# Substitutions in a minibinder designed against FeaR

The target was the transcriptional activator FeaR from Alphaproteobacteria.

Target sequence: MSSRHTAKSPARHLGMQKLLRPKRFSTELLQSDRQFEFWRKVMSPLFDVTPALPADGGFRASWRGFDLGVVQVAEFKSEPMRFVRNRLNADLAAKNWCLTIVKQGAIESRVGETRVEVVPGTILINSLAGSFSGATSRIECINLLLNRDFFFDMEEDIDALLNVRLEGPAARILSDFVLSSEKLFTALTISETSLWIETFSHLLGAVLRQPRKRPAFAQIPRDRVSIVLNYIRENLHSPALGAQSICNALRMSRRQLYYLLAPYGGVARLITRKRLVAACRALARSEDCRLISTVAYSLGFSDHAVFCKQFREEFGFSPSDARESSICGYLPRMAKPSSLAQWWSNSVASP

Starting minibinder: GVEQALKFLTPENASIERLEKVENFFEFTLDFLRKDKKNGKDVKQPVKDARSDIRAMITRLREVKAENPQYADRIDEIIDNFYYLIDKLKELGK

All structures, and every gain, loss or lack of change described here, were estimated by computation rather than measured.

## Step 1. F25V

F25V gave a predicted loss. In binder helix 2, Phe25 had packed against the target's Leu29, Leu30 and Phe38. Valine reached only Leu29, and the binder shifted, rearranging other contacts. The side chain was probably too short to span this hydrophobic patch, and the starting design was retained.

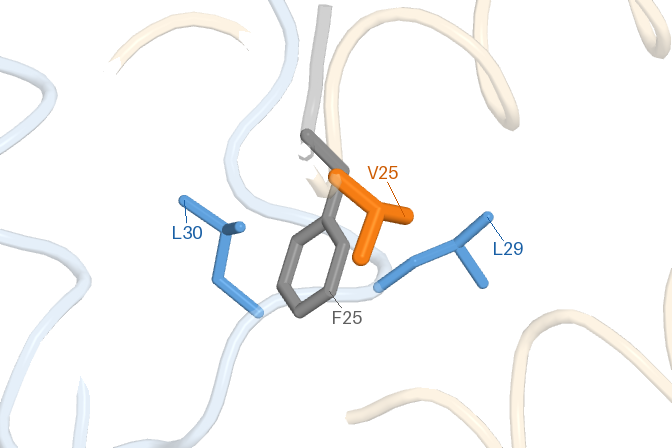
F25V beside target Leu29 and Leu30, with the old binder superimposed on the new pose (old side chain gray, new orange, target residues blue). Here and below, any dashes link polar atoms that lie close in one sampled model; a bond that most other predictions lack is treated as absent in the text.

## Step 2. F25H

With F25H, predicted affinity was higher, and this became the best design so far. Histidine kept phenylalanine's contacts with target Leu29, Leu30 and Phe38. A flat ring may bridge these residues where valine could not, although the contacts did not explain the advantage of the more polar one.

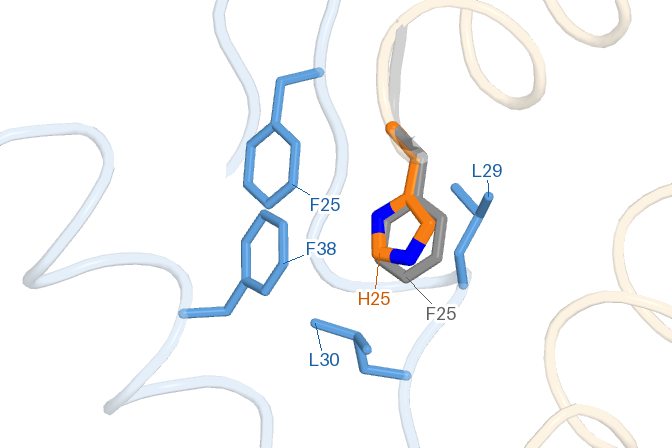
F25H with target Phe25, Leu29, Leu30 and Phe38.

## Step 3. E20D and K21L

E20D and K21L together were predicted to strengthen binding and were carried forward. In helix 2, the shorter Asp20 preserved the salt bridges to target Arg21 and Arg24. Leu21 packed against target Arg24 and Ser26, as lysine had, and also reached target Phe25. Binder Glu17 gained a salt bridge to Arg24. Removing a positive charge beside that arginine may have helped, but neither substitution was tested alone.

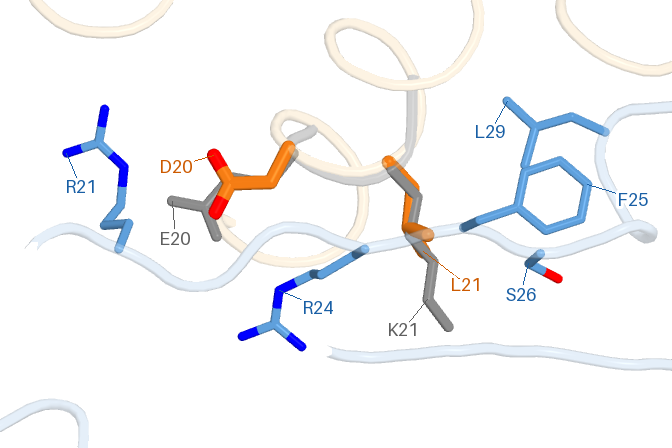
E20D and K21L with target Arg21, Arg24, Phe25, Ser26 and Leu29.

## Step 4. E3S and F8V

The predicted effect of E3S with F8V was neutral, and neither was kept. In binder helix 1, position 3 had no lasting target contact before or after. Val8 retained phenylalanine's packing against target Glu28 and Leu29, suggesting that a ring was unnecessary there. Binder Gln4 additionally touched target Gln31.

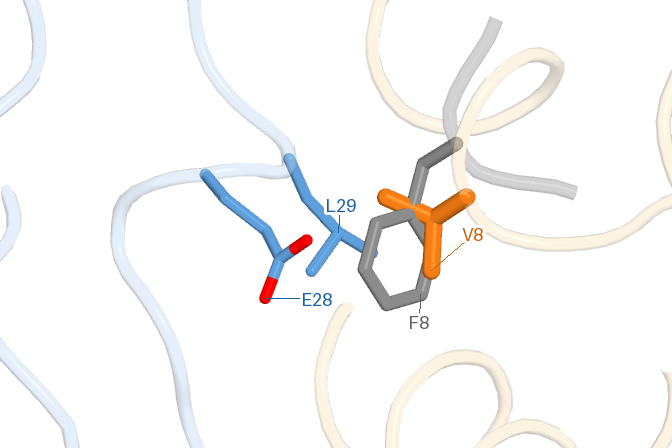
F8V with target Glu28 and Leu29.

## Step 5. Q45K

Q45K ranked about level with the best design so far and was not adopted. Neither glutamine nor lysine at this position in binder helix 3 made steady contact with the target, so the added charge apparently had little to act on.

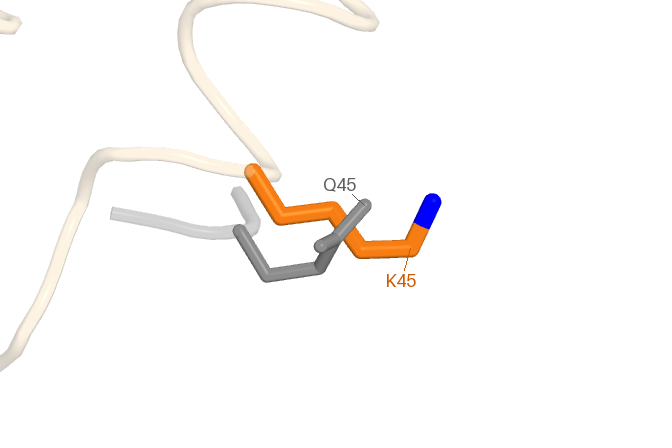
Q45K, with no target residue near enough to be drawn.

## Step 6. F28Y

F28Y left predicted affinity essentially unchanged and was set aside. Binder Phe28, in helix 2, had rested against target Phe25, Phe38 and Leu340. Tyrosine kept this packing, touched target Lys23 and Arg24, and hydrogen-bonded to the Arg24 backbone. The cost of stripping water from its hydroxyl may have offset these additions.

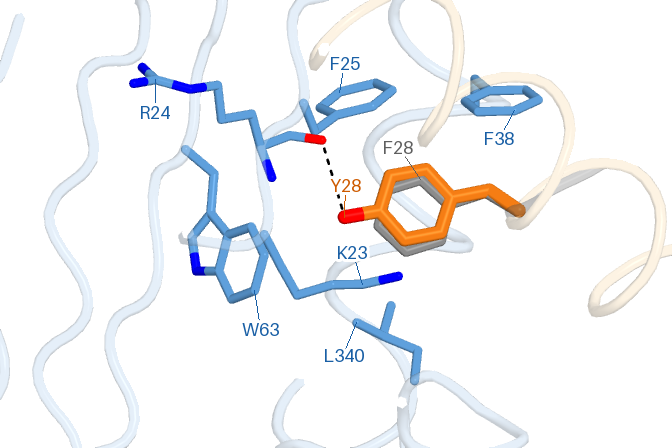
F28Y with target Lys23, Arg24, Phe25, Phe38, Trp63 and Leu340.

## Step 7. F8K and N24V

F8K with N24V produced a large predicted loss and was discarded. Binder Phe8 had packed against target Glu28 and Leu29, while Asn24, in helix 2, had touched target Lys23 and hydrogen-bonded to the backbone of Arg24 in the same strand. The variant could not be placed reliably on the target. Valine's side chain cannot form that bond, and lysine put a charge at a site next to leucine, so either could have contributed.

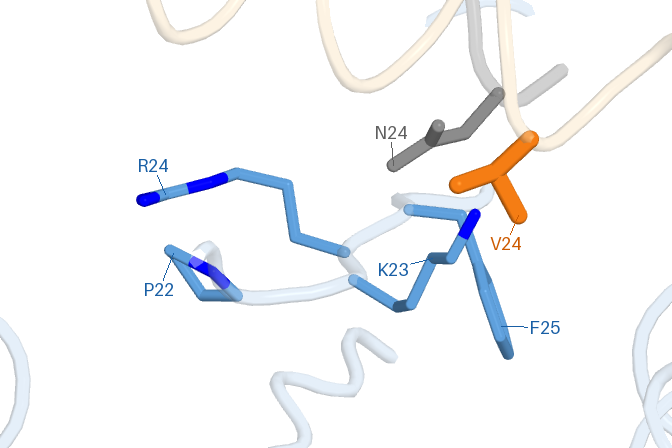
N24V with target Pro22, Lys23, Arg24 and Phe25.

## Step 8. I16E and F32N

The design carrying I16E and F32N ranked better and became the best design so far. In helix 2, Ile16 had lacked a steady target contact, whereas Glu16 formed a salt bridge with target Arg21. Phe32 had packed against target Phe38, Lys41 and Val42, but Asn32 only grazed Lys41. Binder Phe28 now reached Lys41, and binder Asn24 reached target Phe25. The new charge pair or this repacking may have outweighed the lost ring.

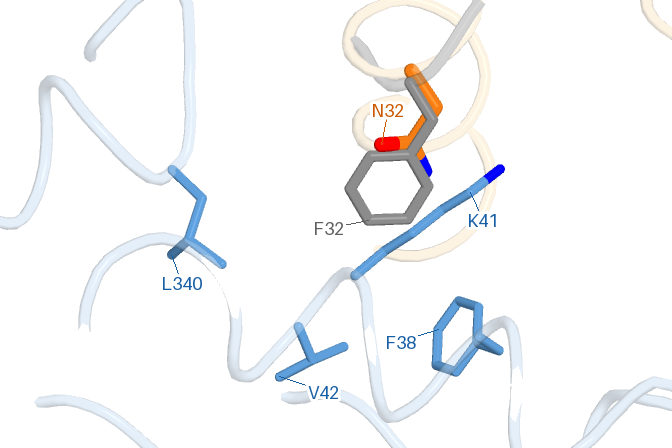
F32N with target Phe38, Lys41, Val42 and Leu340.

## Step 9. E23Q and N24Q

Predicted affinity was much lower with E23Q and N24Q, which were not kept. Neutralizing binder Glu23 removed its salt bridge to target Lys336. Gln24 still bonded to the target's Arg24 backbone and added a bond to that of Pro22, but packed against Lys23 instead of Phe25. Binder Asp31 also lost its hydrogen bond to the target's Leu340 backbone. The extra bond evidently did not compensate, perhaps because the hold on both Lys336 and Leu340 had loosened.

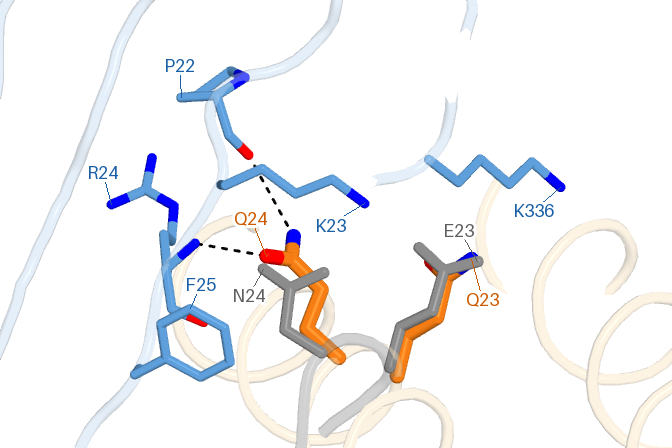
E23Q and N24Q with target Pro22, Lys23, Arg24, Phe25 and Lys336.

## Step 10. D20M and F28D

D20M and F28D were predicted to weaken binding greatly and were dropped. Binder Asp20 had paired with target Arg21 and Arg24, and binder Phe28 had packed among target Phe25, Phe38, Lys41, Val42 and Leu340. No dependable binding position emerged for the variant. Removing an acid from the arginines and placing one in a largely hydrophobic site were both plausible causes.

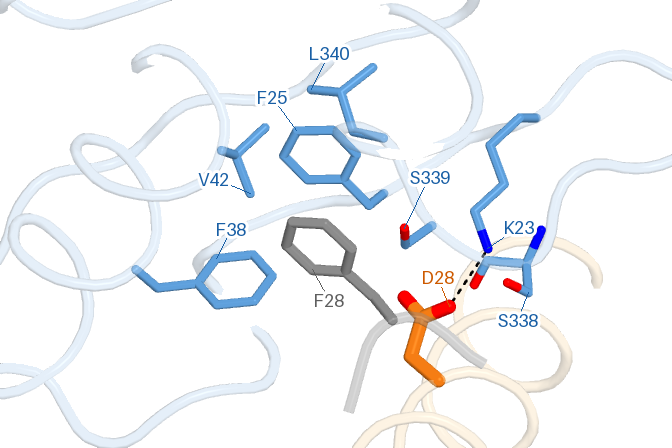
F28D with target Lys23, Phe25, Phe38, Val42, Ser338, Ser339 and Leu340.

## Step 11. F8I and E77Y

F8I with E77Y brought no clear predicted gain or loss, so neither was retained. Binder Ile8 packed against target Glu28 and Leu29, as phenylalanine and valine had. In helix 4, Glu77 had only brushed target Arg21, whereas Tyr77 packed against target Lys336 and hydrogen-bonded to it. Both positions appeared tolerant.

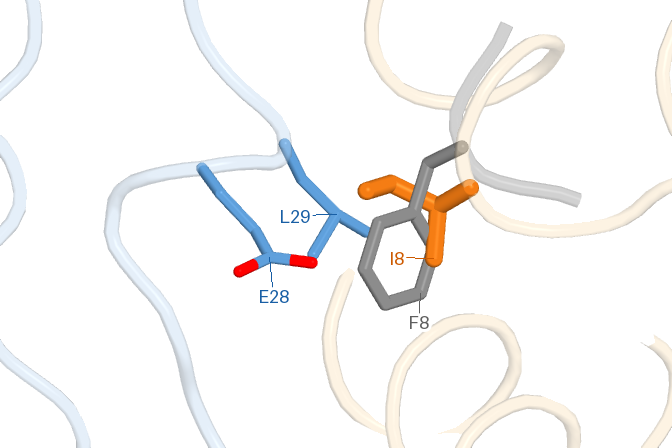
F8I with target Glu28 and Leu29.

## Step 12. F8Y and N24E

The predicted effect of F8Y with N24E was strongly negative, and the pair was rejected. Binder Tyr8 preserved the packing against target Glu28 and Leu29. Glu24 touched target Lys23 and Arg24 and formed a salt bridge with Lys23, but gave up asparagine's backbone hydrogen bond and its contact with target Phe25. Binder Glu27 lost its own bridge to Lys23, and binder His25 lost target Phe38. This pointed to position 24, whose new acid may have competed with Glu27, although it was not tested alone.

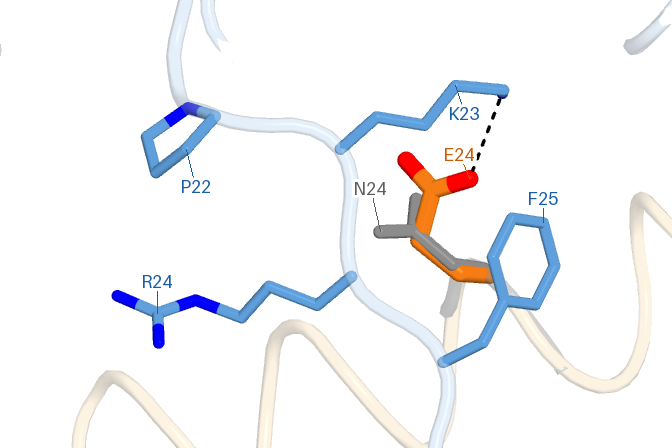
N24E with target Pro22, Lys23, Arg24 and Phe25.

## Step 13. Q4M and R74K

Q4M with R74K ranked about the same and was not carried forward. In helix 1, Met4 kept glutamine's packing against target Leu29 and Leu30 and added Gln31. In helix 4, Lys74 no longer packed against target Arg21 but still held a like charge near it. The backbone hydrogen bond between binder Ala5 and target Leu29 disappeared, as did the salt bridge from binder Glu16 to Arg21, suggesting that neither was essential.

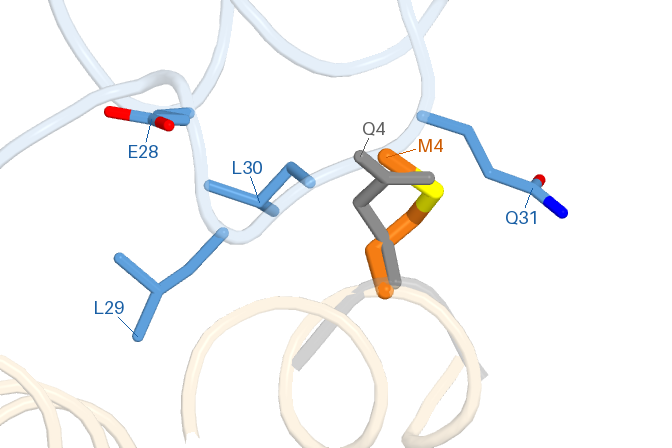
Q4M with target Glu28, Leu29, Leu30 and Gln31.

## Step 14. Q4W and D20W

A large predicted loss followed Q4W and D20W, and both were discarded. Binder Trp4 touched target Leu30 and Gln31 but no longer Leu29, and binder Ala5 lost its backbone bond to that residue. Trp20 packed against target Arg21 and Pro22 in place of the salt bridges to Arg21 and Arg24. The missing acid was a likely cause, though bulk at position 4 may also have mattered.

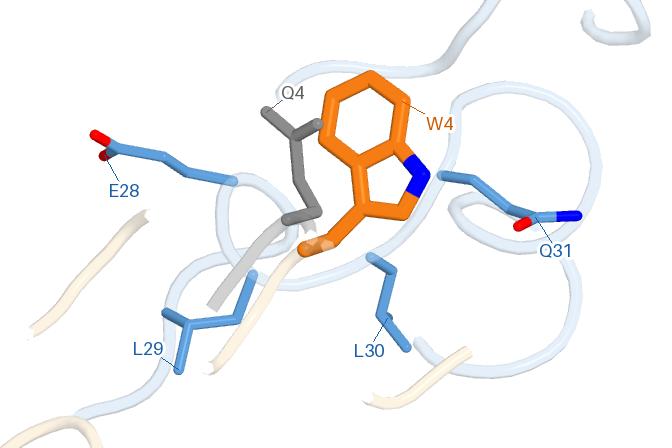
Q4W with target Glu28, Leu29, Leu30 and Gln31.

## Step 15. F28Y and K35E

F28Y combined with K35E ranked far worse and was not kept. Binder Tyr28 retained target Phe25, Phe38, Val42 and Leu340 but lost Lys41, and lacked the hydrogen bond seen in step 6. In helix 2, Lys35 had just grazed target Ser44, and Glu35 had no steady partner. Binder Asn24 gained contact with target Lys23, while binder His25 lost Phe38 and Ala5 lost its bond to Leu29. F28Y had been neutral earlier, but before I16E and F32N, so the charge reversal could not be singled out. The contacts did not readily explain so large a drop.

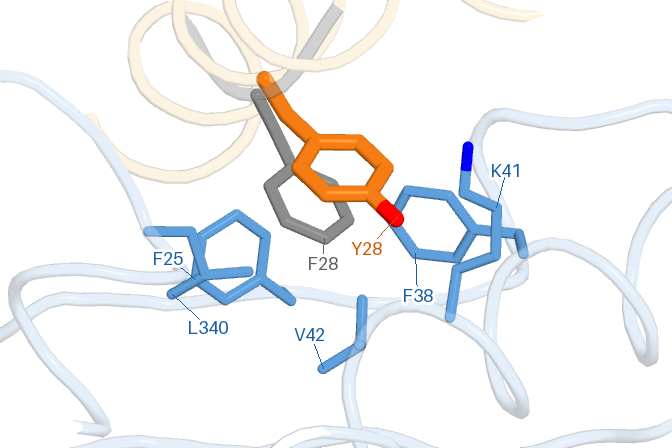
F28Y with target Phe25, Phe38, Lys41, Val42 and Leu340.

## Step 16. R34K

R34K had no appreciable predicted effect and was not adopted. Arg34, in binder helix 2, had made only marginal contact with target Ser338, and lysine made no lasting contact. Exchanging one positive side chain for another at this edge apparently mattered little.

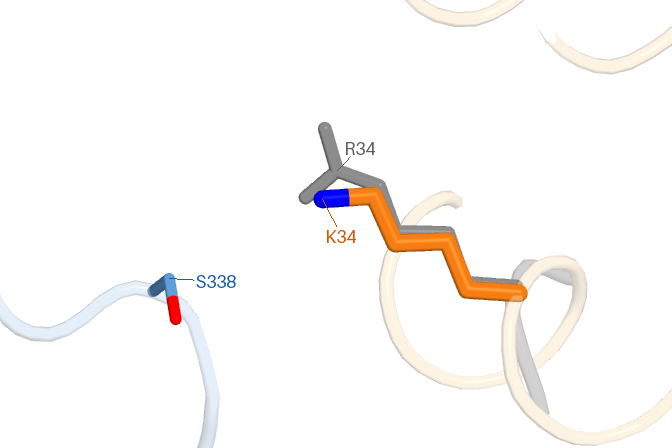
R34K with target Ser338.

## Final design and target preferences

The best design overall came from step 8 and carried I16E, E20D, K21L, F25H and F32N. It ranked far better than the starting design, and its interface was predicted with confidence.

Final sequence: GVEQALKFLTPENASEERLDLVENHFEFTLDNLRKDKKNGKDVKQPVKDARSDIRAMITRLREVKAENPQYADRIDEIIDNFYYLIDKLKELGK

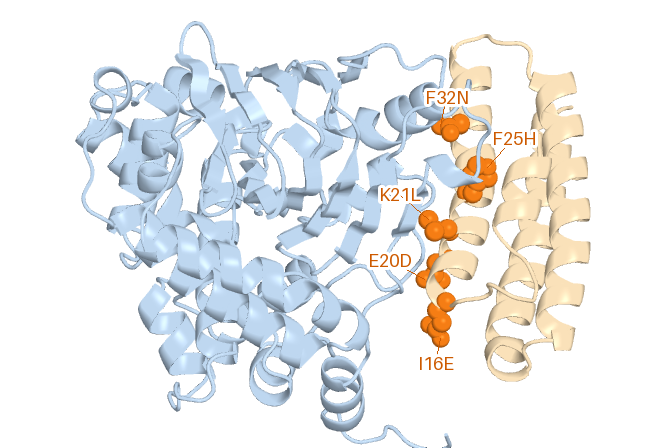
The final complex, with the target pale blue, the binder pale orange and side chains that differed from the start as orange spheres.

The predictions favored an interface carried mainly by binder helix 2. Acids at binder positions 16, 17 and 20 faced target Arg21 and Arg24, and those at 23 and 27 paired with Lys336, the latter also with Lys23. Binder Asp31 bonded to the target's Leu340 backbone. Beside the acids, the favored design had leucine at 21 against the target strand, histidine at 25 across Leu29, Leu30 and Phe38, and an aromatic ring at 28 among Phe25, Phe38, Val42 and Leu340. Asparagine at 24, bonded to the strand's backbone, appeared worth preserving: every replacement accompanied a large predicted loss, though always with a second substitution.

Binder position 8 accepted several hydrophobic side chains, and a ring at 32 was dispensable alongside Glu16. The predictions disfavored valine at 25 and, on the evidence of paired substitutions, hydrophobic residues at 20, an acid at 28, loss of charge at 23, and Tyr28 combined with Glu35. Additional contacts alone did not reliably raise predicted affinity.